User: The target is an Lrp/AsnC family transcriptional regulator from Candidatus Bathyarchaeota.

Target sequence: MPIAFVLINAEIGSEGEVLQALRDIEGIEEAYSVYGVYDIVAKVKAESMDKLKDIVTWRIRRLNKVRSTLTMIVIEEMQR

Starting nanobody, numbered sequentially along the chain: EVQLVESGGGLVQAGGSLRLSCVASGIIVEYYILAWYRQPPGNERDWVATIVGSKIYYADSVKGRFTVSRDNAKNTLYLQMNSLEPEDTATYYCWDFEYDIWGQGTLVTVSS

Predicted starting complex, target first:
């Protein structure tokens, strides 16, 4: 199953609101408010690349108060 | 400005082969997540394949028949289509994940 990390910038003061809104999106496994160039990091897992596209483009990018996103697709996971 | 231009479509008989090209500008094909979609006449756009680095994901309906490749020197994405069936008749589109940019499409018609 494809996995992505989506970096999210929110409108100033709306980071908590955006983080909570992510809870309603199917396919988001984890989300964290962070300190840095981006405000939130979300781990997204989907059944296909097409489903992953729909989550990122139609659900995450369309959230109120989301200013921008950057998506990184996982190609390999470390095994321990 | 990001642009994607598809070409190589045409009329082909069932069982035949065809190679589509997607020439990109404004992005580097090697480093971007790109996909092929298709829209059969009168239907919604269907996912065909996505390339992420060296990994390629295919829709079940095209696995084993279609192959995605790149020519980085020409900044071009390819879709090699083999064992074509009439159900493969569609306008084929190249798509970029990051910018959500579509090409204008190239028509493939597969006759019986």
């Amino acid at each position: 199953m494809p996995i992505a990390f989506v970096l999210i910038n929110a409108e100033i003061g709306s980071e908590g609101e955006v983080l909570q809104a992510l809870r309603d999106i199917e396919g988001i496994e984890e989300a964290y408010s962070v300190y840095g160039v981006y405000d939130i990091v979300a781990k997204v897992k989907a059944e296909s690349m097409d489903k992953l596209k729909d989550i990122v483009t139609w659900r995450i990018r369309r959230l109120n108060k989301v200013r921008s996103t950057l998506t990184m697709i996982v190609i390999e996971e470390m095994q321990r | 400005e990001v642009q994607l231009v598809e070409s190589g479509g045409g009329l082909v008989q069932a069982g035949g082969s065809l190679r589509l090209s997607c020439v990109a500008s404004g992005i580097i094909v090697e480093y971007y997540i790109l996909a092929w979609y298709r829209q059969p006449p009168g239907n919604e756009r269907d996912w065909v394949a996505t390339i992420v680095g060296s990994k390629i994901y295919y829709a079940d309906s095209v696995k084993g028949r279609f192959t995605v490749s790149r020519d980085n020197a020409k900044n071009t994405l390819y879709l090699q289509m083999n064992s074509l069936e009439p159900e493969d008749t569609a306008t084929y589109y190249c798509w970029d994940f990051e910018y959500d940019i579509w090409g204008q499409g190239t028509l493939v018609t597969v006759s019986s």

All structures and changes in binding here are computed predictions, and none has been confirmed by measurement.

What happens with Y57R and F97D in the binder?

Advisor: The mutant underperforms badly in silico and has no reliable pose. In the parent, Y57 in CDR2 rests on target M49, and F97 in CDR3 lies against target K53, V56, T71 and I73. Replacing both rings with charges probably suits this largely nonpolar surface poorly.

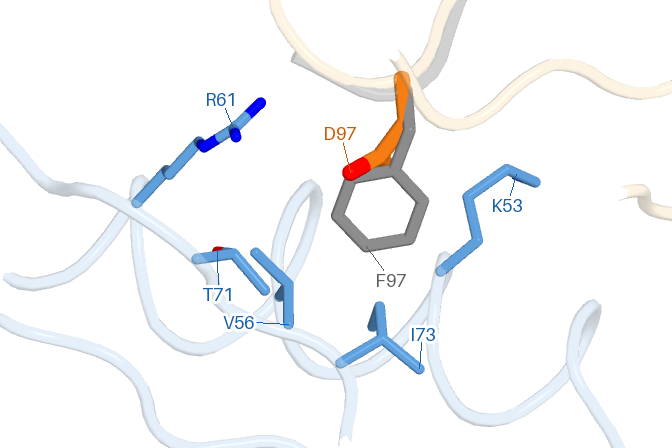
F97D laid onto the parent's pose near target K53, V56, T71 and I73, with the old side chain gray, the new one orange and target residues blue. These views use one predicted model apiece and draw its polar contacts as dashes; a bond that most other predictions lack is treated as absent in the text.

User: What about F97M with E98W?

Advisor: This is far inferior by the score, with no trustworthy placement. The pair removes the F97 ring and puts a bulky indole next door, where E98 only grazes target R61, T69, L70 and T71. Either edit could be responsible.

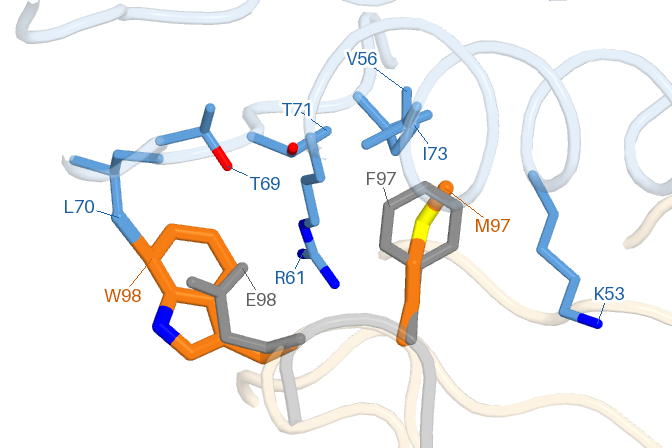
F97M and E98W near target K53, R61, T71 and I73.

User: And K55I with W95L?

Advisor: The modelled interface improves, and this mutant becomes the parent. In CDR2, K55 had no lasting contact, whereas I55 reaches target I75, a natural nonpolar partner. In CDR3, L95 touches target K53 as W95 did. Binder Y37 loses contact with K53, but D100 gains a salt bridge to it, and E98 now hydrogen-bonds to target T71. The smaller leucine may let CDR3 settle, though the two edits are not separated.

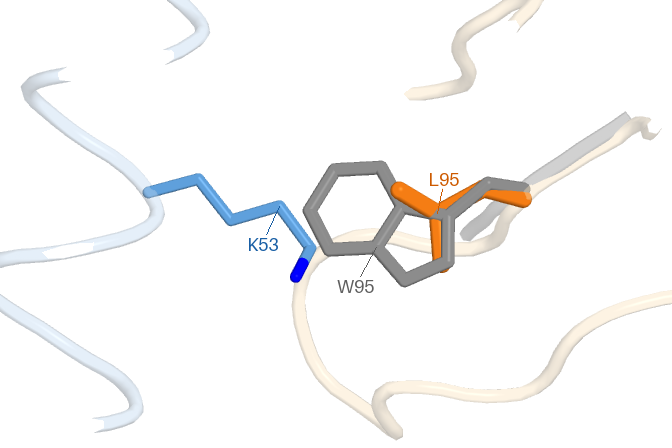
W95L beside target K53.

User: How do V52I and E98D fare?

Advisor: They underperform by a wide margin in silico. In CDR2, I52 keeps valine's contact with target I73 and adds target M49. The shorter D98 retains the salt bridge to target R61 and the hydrogen bonds to T71, but no longer touches L70. Binder Y57 also leaves target P2. These small shifts do not readily explain so large a drop.

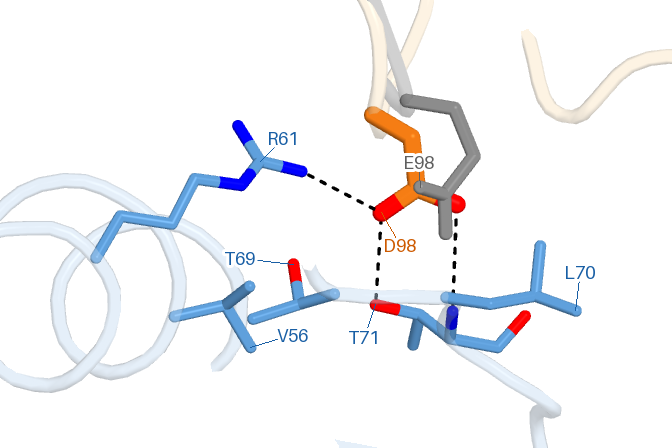
E98D near target R61, L70 and T71.

User: What comes of I55Y and D100K?

Advisor: The modelled interface deteriorates sharply. Y55 still meets target I75, but K100 in CDR3 gives up the salt bridge with target K53 and lies against target T57. Binder L95 loses K53 too. Putting a positive charge near that lysine is a plausible cause.

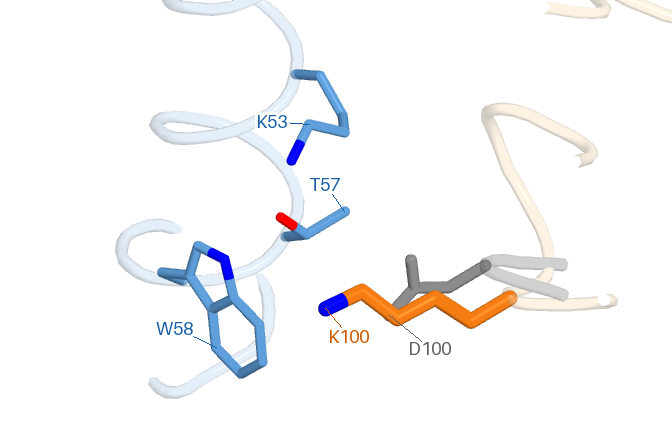
D100K near target K53, T57 and W58.

User: Suppose the edits are V52G and E98Q?

Advisor: By the score the mutant is far inferior, and its pose is uncertain. Glycine removes the side chain that touched target I73, while neutral glutamine cannot form the salt bridge with target R61. Both losses may matter.

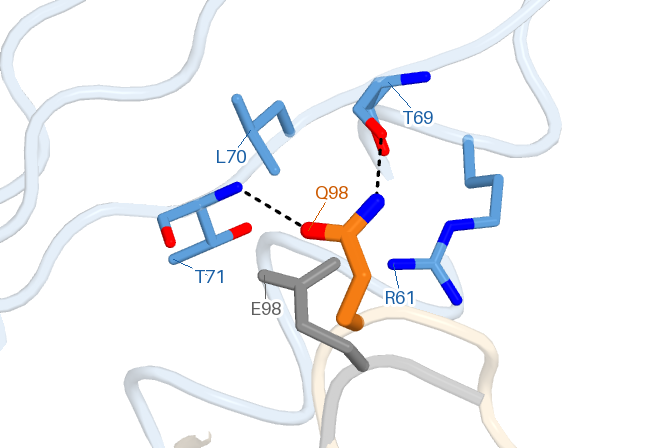
E98Q near target R61, L70 and T71.

User: What about I33L, I55T and L95Q?

Advisor: The trio underperforms heavily in silico. L33 in CDR1 still touches target I73, and Q95 still touches target K53, but the smaller T55 lets go of target I75. That loss could contribute, as could a polar amide against the lysine's hydrocarbon stem.

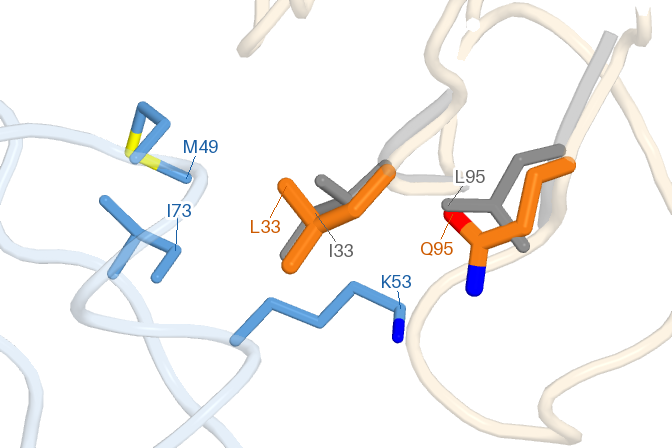
I33L and L95Q with target M49, K53 and I73.

User: And Y57Q with E98S?

Advisor: The modelled interface deteriorates greatly, leaving no dependable pose. The parent's Y57 covers target P2 and M49, and its E98 links target R61 and T71. Glutamine lacks the flat ring, and serine has neither glutamate's charge nor its reach.

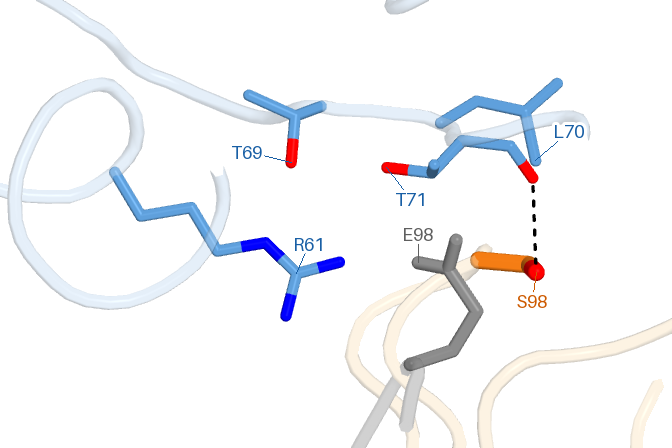
E98S near target R61, L70 and T71.

User: How about I33P, I55R and F97W?

Advisor: This mutant is superior by the score and takes over as parent. Where F97 touched target K53 and T71, the larger W97 also reaches M49, L52 and I73 and hydrogen-bonds to the M49 backbone. R55 stays against target I75 and adds a hydrogen bond to its backbone, while P33 keeps target I73. Binder W47 loses target M49, and Y57 loses target P2. The indole's wider coverage is an appealing explanation, but no mutant isolates it.

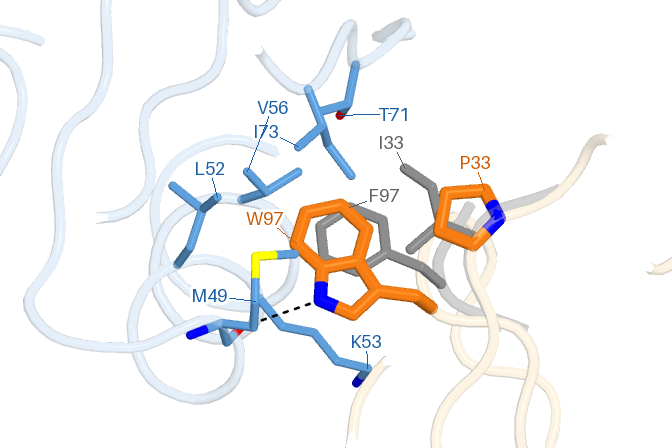
F97W and I33P among target M49, L52, K53, T71 and I73.

User: What do L95T and E98Y do?

Advisor: They make the modelled interface deteriorate markedly. The short T95 hardly reaches target K53. Y98 keeps hydrogen bonds to target R61 and the T71 backbone, but loses the salt bridge and the bond to the T71 side chain. New contacts from Y57 to target P2 and W97 to target V56 apparently do not compensate.

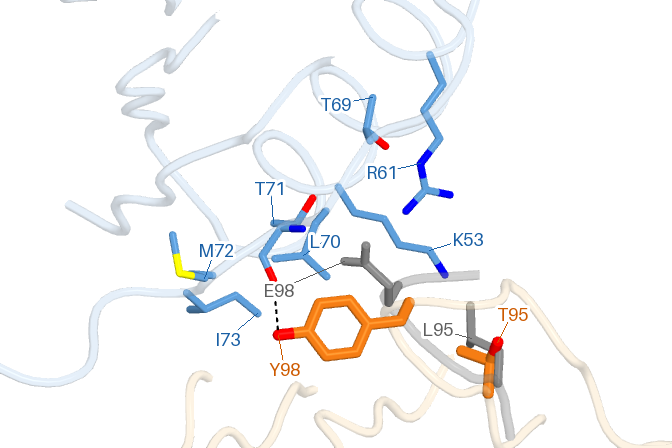
E98Y and L95T near target K53, R61 and T71.

User: And T50R, R55L and E98D together?

Advisor: The result is far inferior by the score, with no settled binding position. In CDR2, a long, charged arginine replaces the small T50 against target M49 and may crowd it. Leucine cannot make R55's hydrogen bond to target I75, and aspartate shortens the reach toward target R61 and T71.

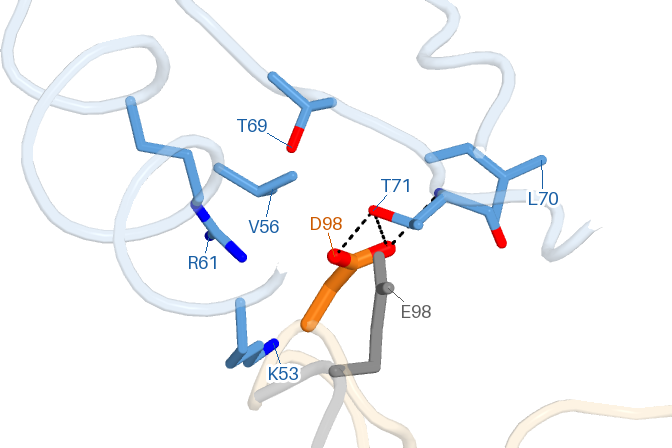
E98D near target K53, R61 and T71.

User: What about I28D with R55I?

Advisor: The mutant is about level with the parent in silico and is not carried forward. Position 28 in CDR1 has no persistent target contact either way. I55 touches target I75 without arginine's hydrogen bond, which suggests that bond is dispensable.

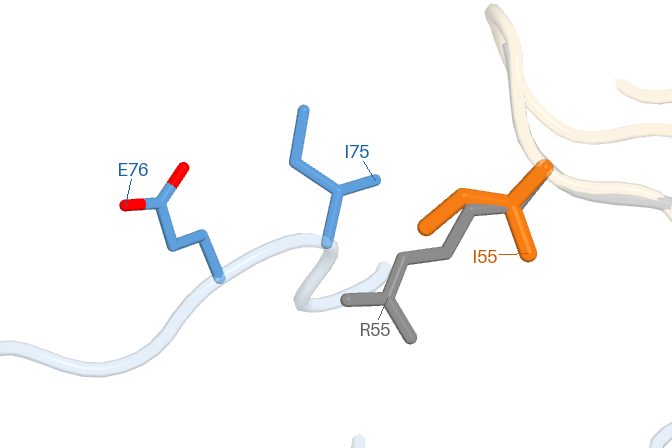
R55I beside target I75 and E76.

User: How do P33Y and T50Y turn out?

Advisor: They underperform severely in silico. Y33 adds hydrogen bonds to the backbone of target T71 and I73, and Y50 extends from target M49 to D50 and K53, hydrogen-bonding to D50. However, binder Y37 no longer rests against D50, L95 leaves K53, and W97 loses its bond to M49. The large rings seem to disturb existing contacts at a cost the new ones do not repay.

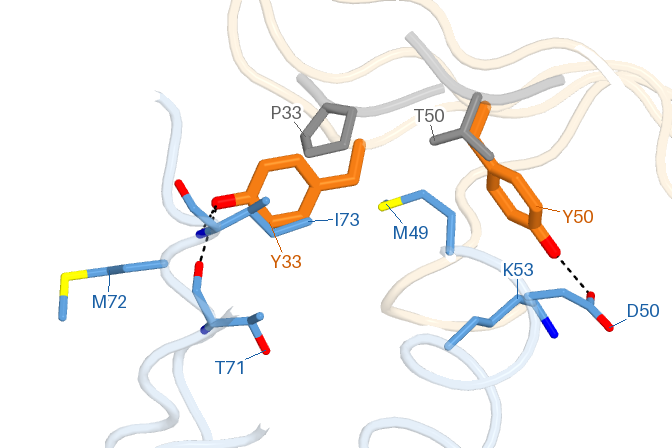
P33Y and T50Y near target M49, D50, K53, T71 and I73.

User: And P33R with T50S?

Advisor: The modelled interface deteriorates steeply, and the binder cannot be placed with confidence. Arginine brings a charge to where P33 met the nonpolar target I73. Serine lacks the threonine methyl group that may help cover target M49.

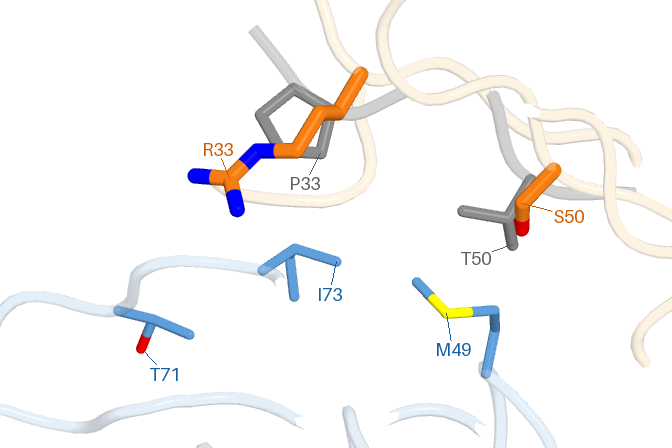
P33R and T50S near target M49, T71 and I73.

User: What happens with R55L and E98I?

Advisor: By the score, this pair is much inferior. L55 still touches target I75, without the hydrogen bond. I98 keeps only its own backbone's hydrogen bond to target R61, losing the salt bridge and all contact with T71. W97 also loses T71 and its bond to target M49. Since isoleucine was tolerated at 55, E98I is the likelier cause.

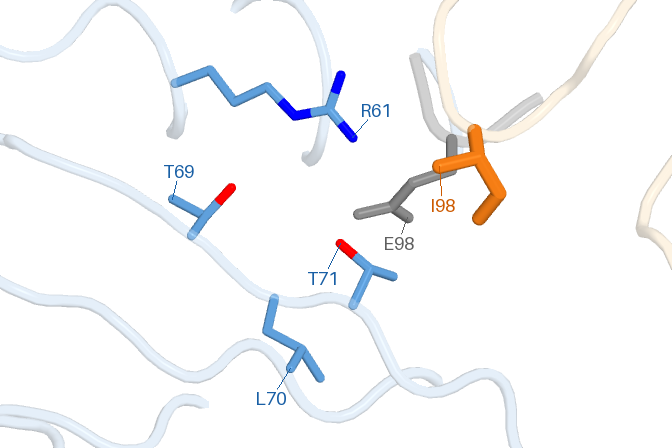
E98I near target R61, L70 and T71.

User: How about P33L, W97F and E98D?

Advisor: The mutant falls far behind in silico and yields no credible pose. Leucine adds bulk by target I73, phenylalanine cannot make the indole's hydrogen bond to target M49, and the acid facing target R61 is shortened. F97 served in earlier parents, so the other edits or the combination may matter more.

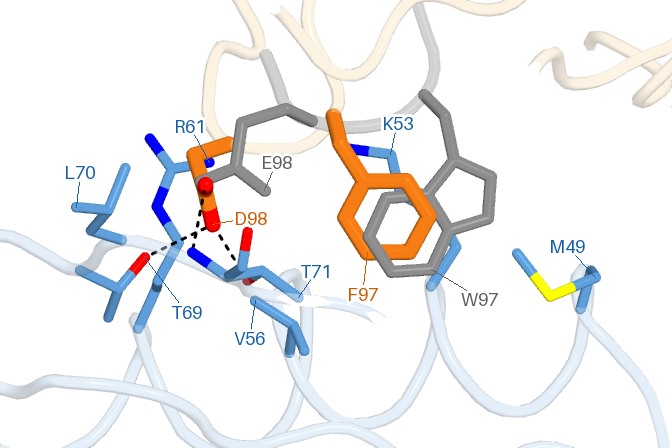
W97F and E98D near target M49, K53, R61 and T71.

User: And L95E with Y99G?

Advisor: The modelled interface deteriorates substantially. E95 stays against target K53 and adds a salt bridge, while position 99 in CDR3 has no stable target contact before or after. Binder E98 sits less closely on target T71. Partly burying a charge may be costly, or glycine may loosen the loop.

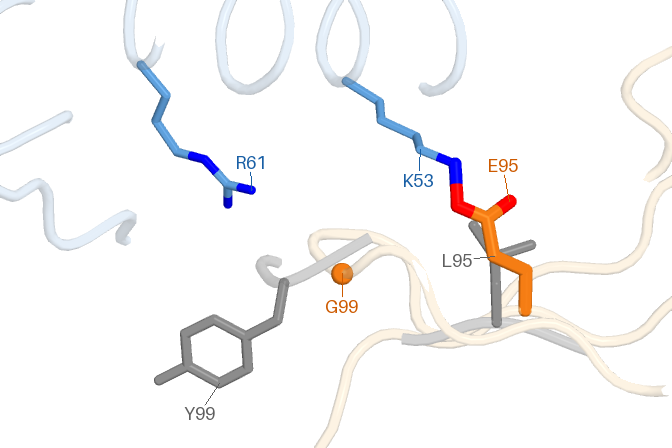
L95E and Y99G near target K53 and R61.

User: What of T50I, R55M and W97T?

Advisor: They are greatly inferior by the score, and no pose is convincing. Isoleucine enlarges the residue against target M49, and methionine forfeits the hydrogen bond to target I75. Threonine is probably too small to span the target surface from M49 and L52 to T71 and I73 as W97 does.

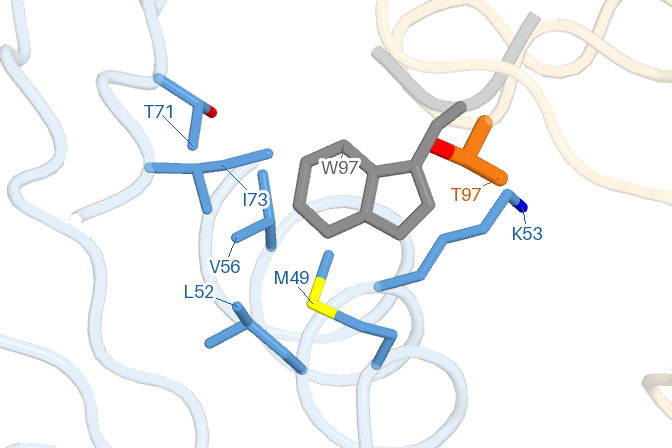
W97T laid onto the parent's pose near target M49, L52, K53, T71 and I73.

User: How do P33V and Y99E fare?

Advisor: The mutant outperforms the parent in silico and replaces it. V33 touches target I73 as proline did, and E99, like the tyrosine, has no regular target partner, so the contacts do not explain the gain. Valine may suit the local backbone, or the extra negative charge may complement target K53 and R61 at a distance.

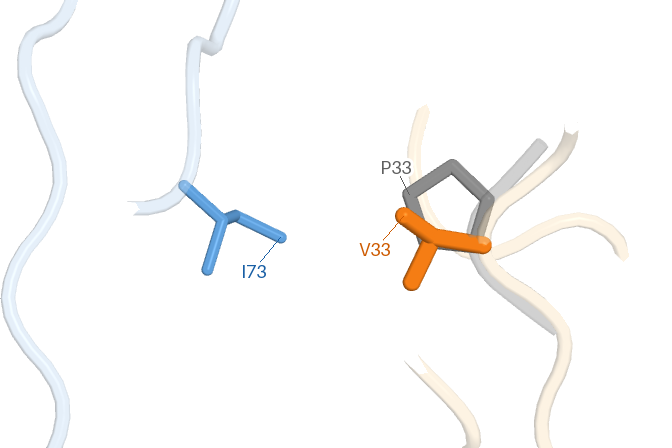
P33V beside target I73.

User: Which design is best overall, and what does this target want?

Advisor: That last mutant is best. It differs from the start by I33V, K55R, W95L, F97W and Y99E, is far superior by the score, and has a confidently predicted interface.

Final sequence: EVQLVESGGGLVQAGGSLRLSCVASGIIVEYYVLAWYRQPPGNERDWVATIVGSRIYYADSVKGRFTVSRDNAKNTLYLQMNSLEPEDTATYYCLDWEEDIWGQGTLVTVSS

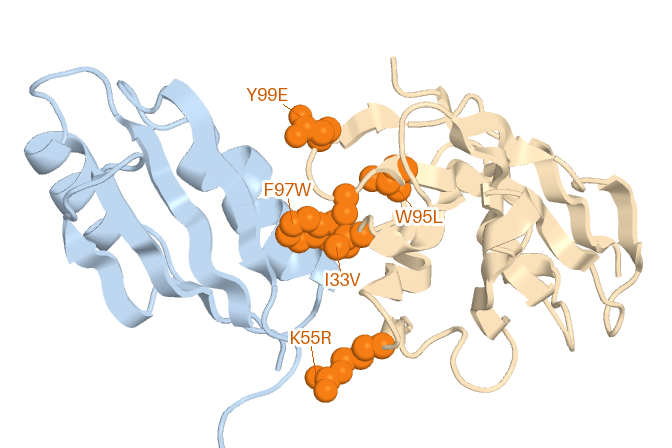
The whole final complex, with the target pale blue, the binder pale orange and side chains that differ from the start as orange spheres.

The predictions favor a nonpolar center flanked by acids, although edits always came in groups, so individual preferences are inferred. Binder position 97 suits a large aromatic, with tryptophan spanning target M49, L52, K53, T71 and I73. E98 pairs with target R61 and hydrogen-bonds to T71, and every mutant replacing it fares much worse in silico, even with aspartate. Target K53 is met by leucine at 95 and the acid D100.

Compact nonpolar residues at binder 33 and 52, valine in both cases, cover target I73, and arginine or isoleucine at 55 reaches target I75. Binder T50 and Y57 cover target M49, while framework W47 lies along target S48, M49 and D50, and Y37 hydrogen-bonds to D50.

The predictions argue against bulky rings or arginine at 33 and 50, polar residues at 95, nonaromatic residues at 97, any loss of glutamate at 98, and a positive charge at 100.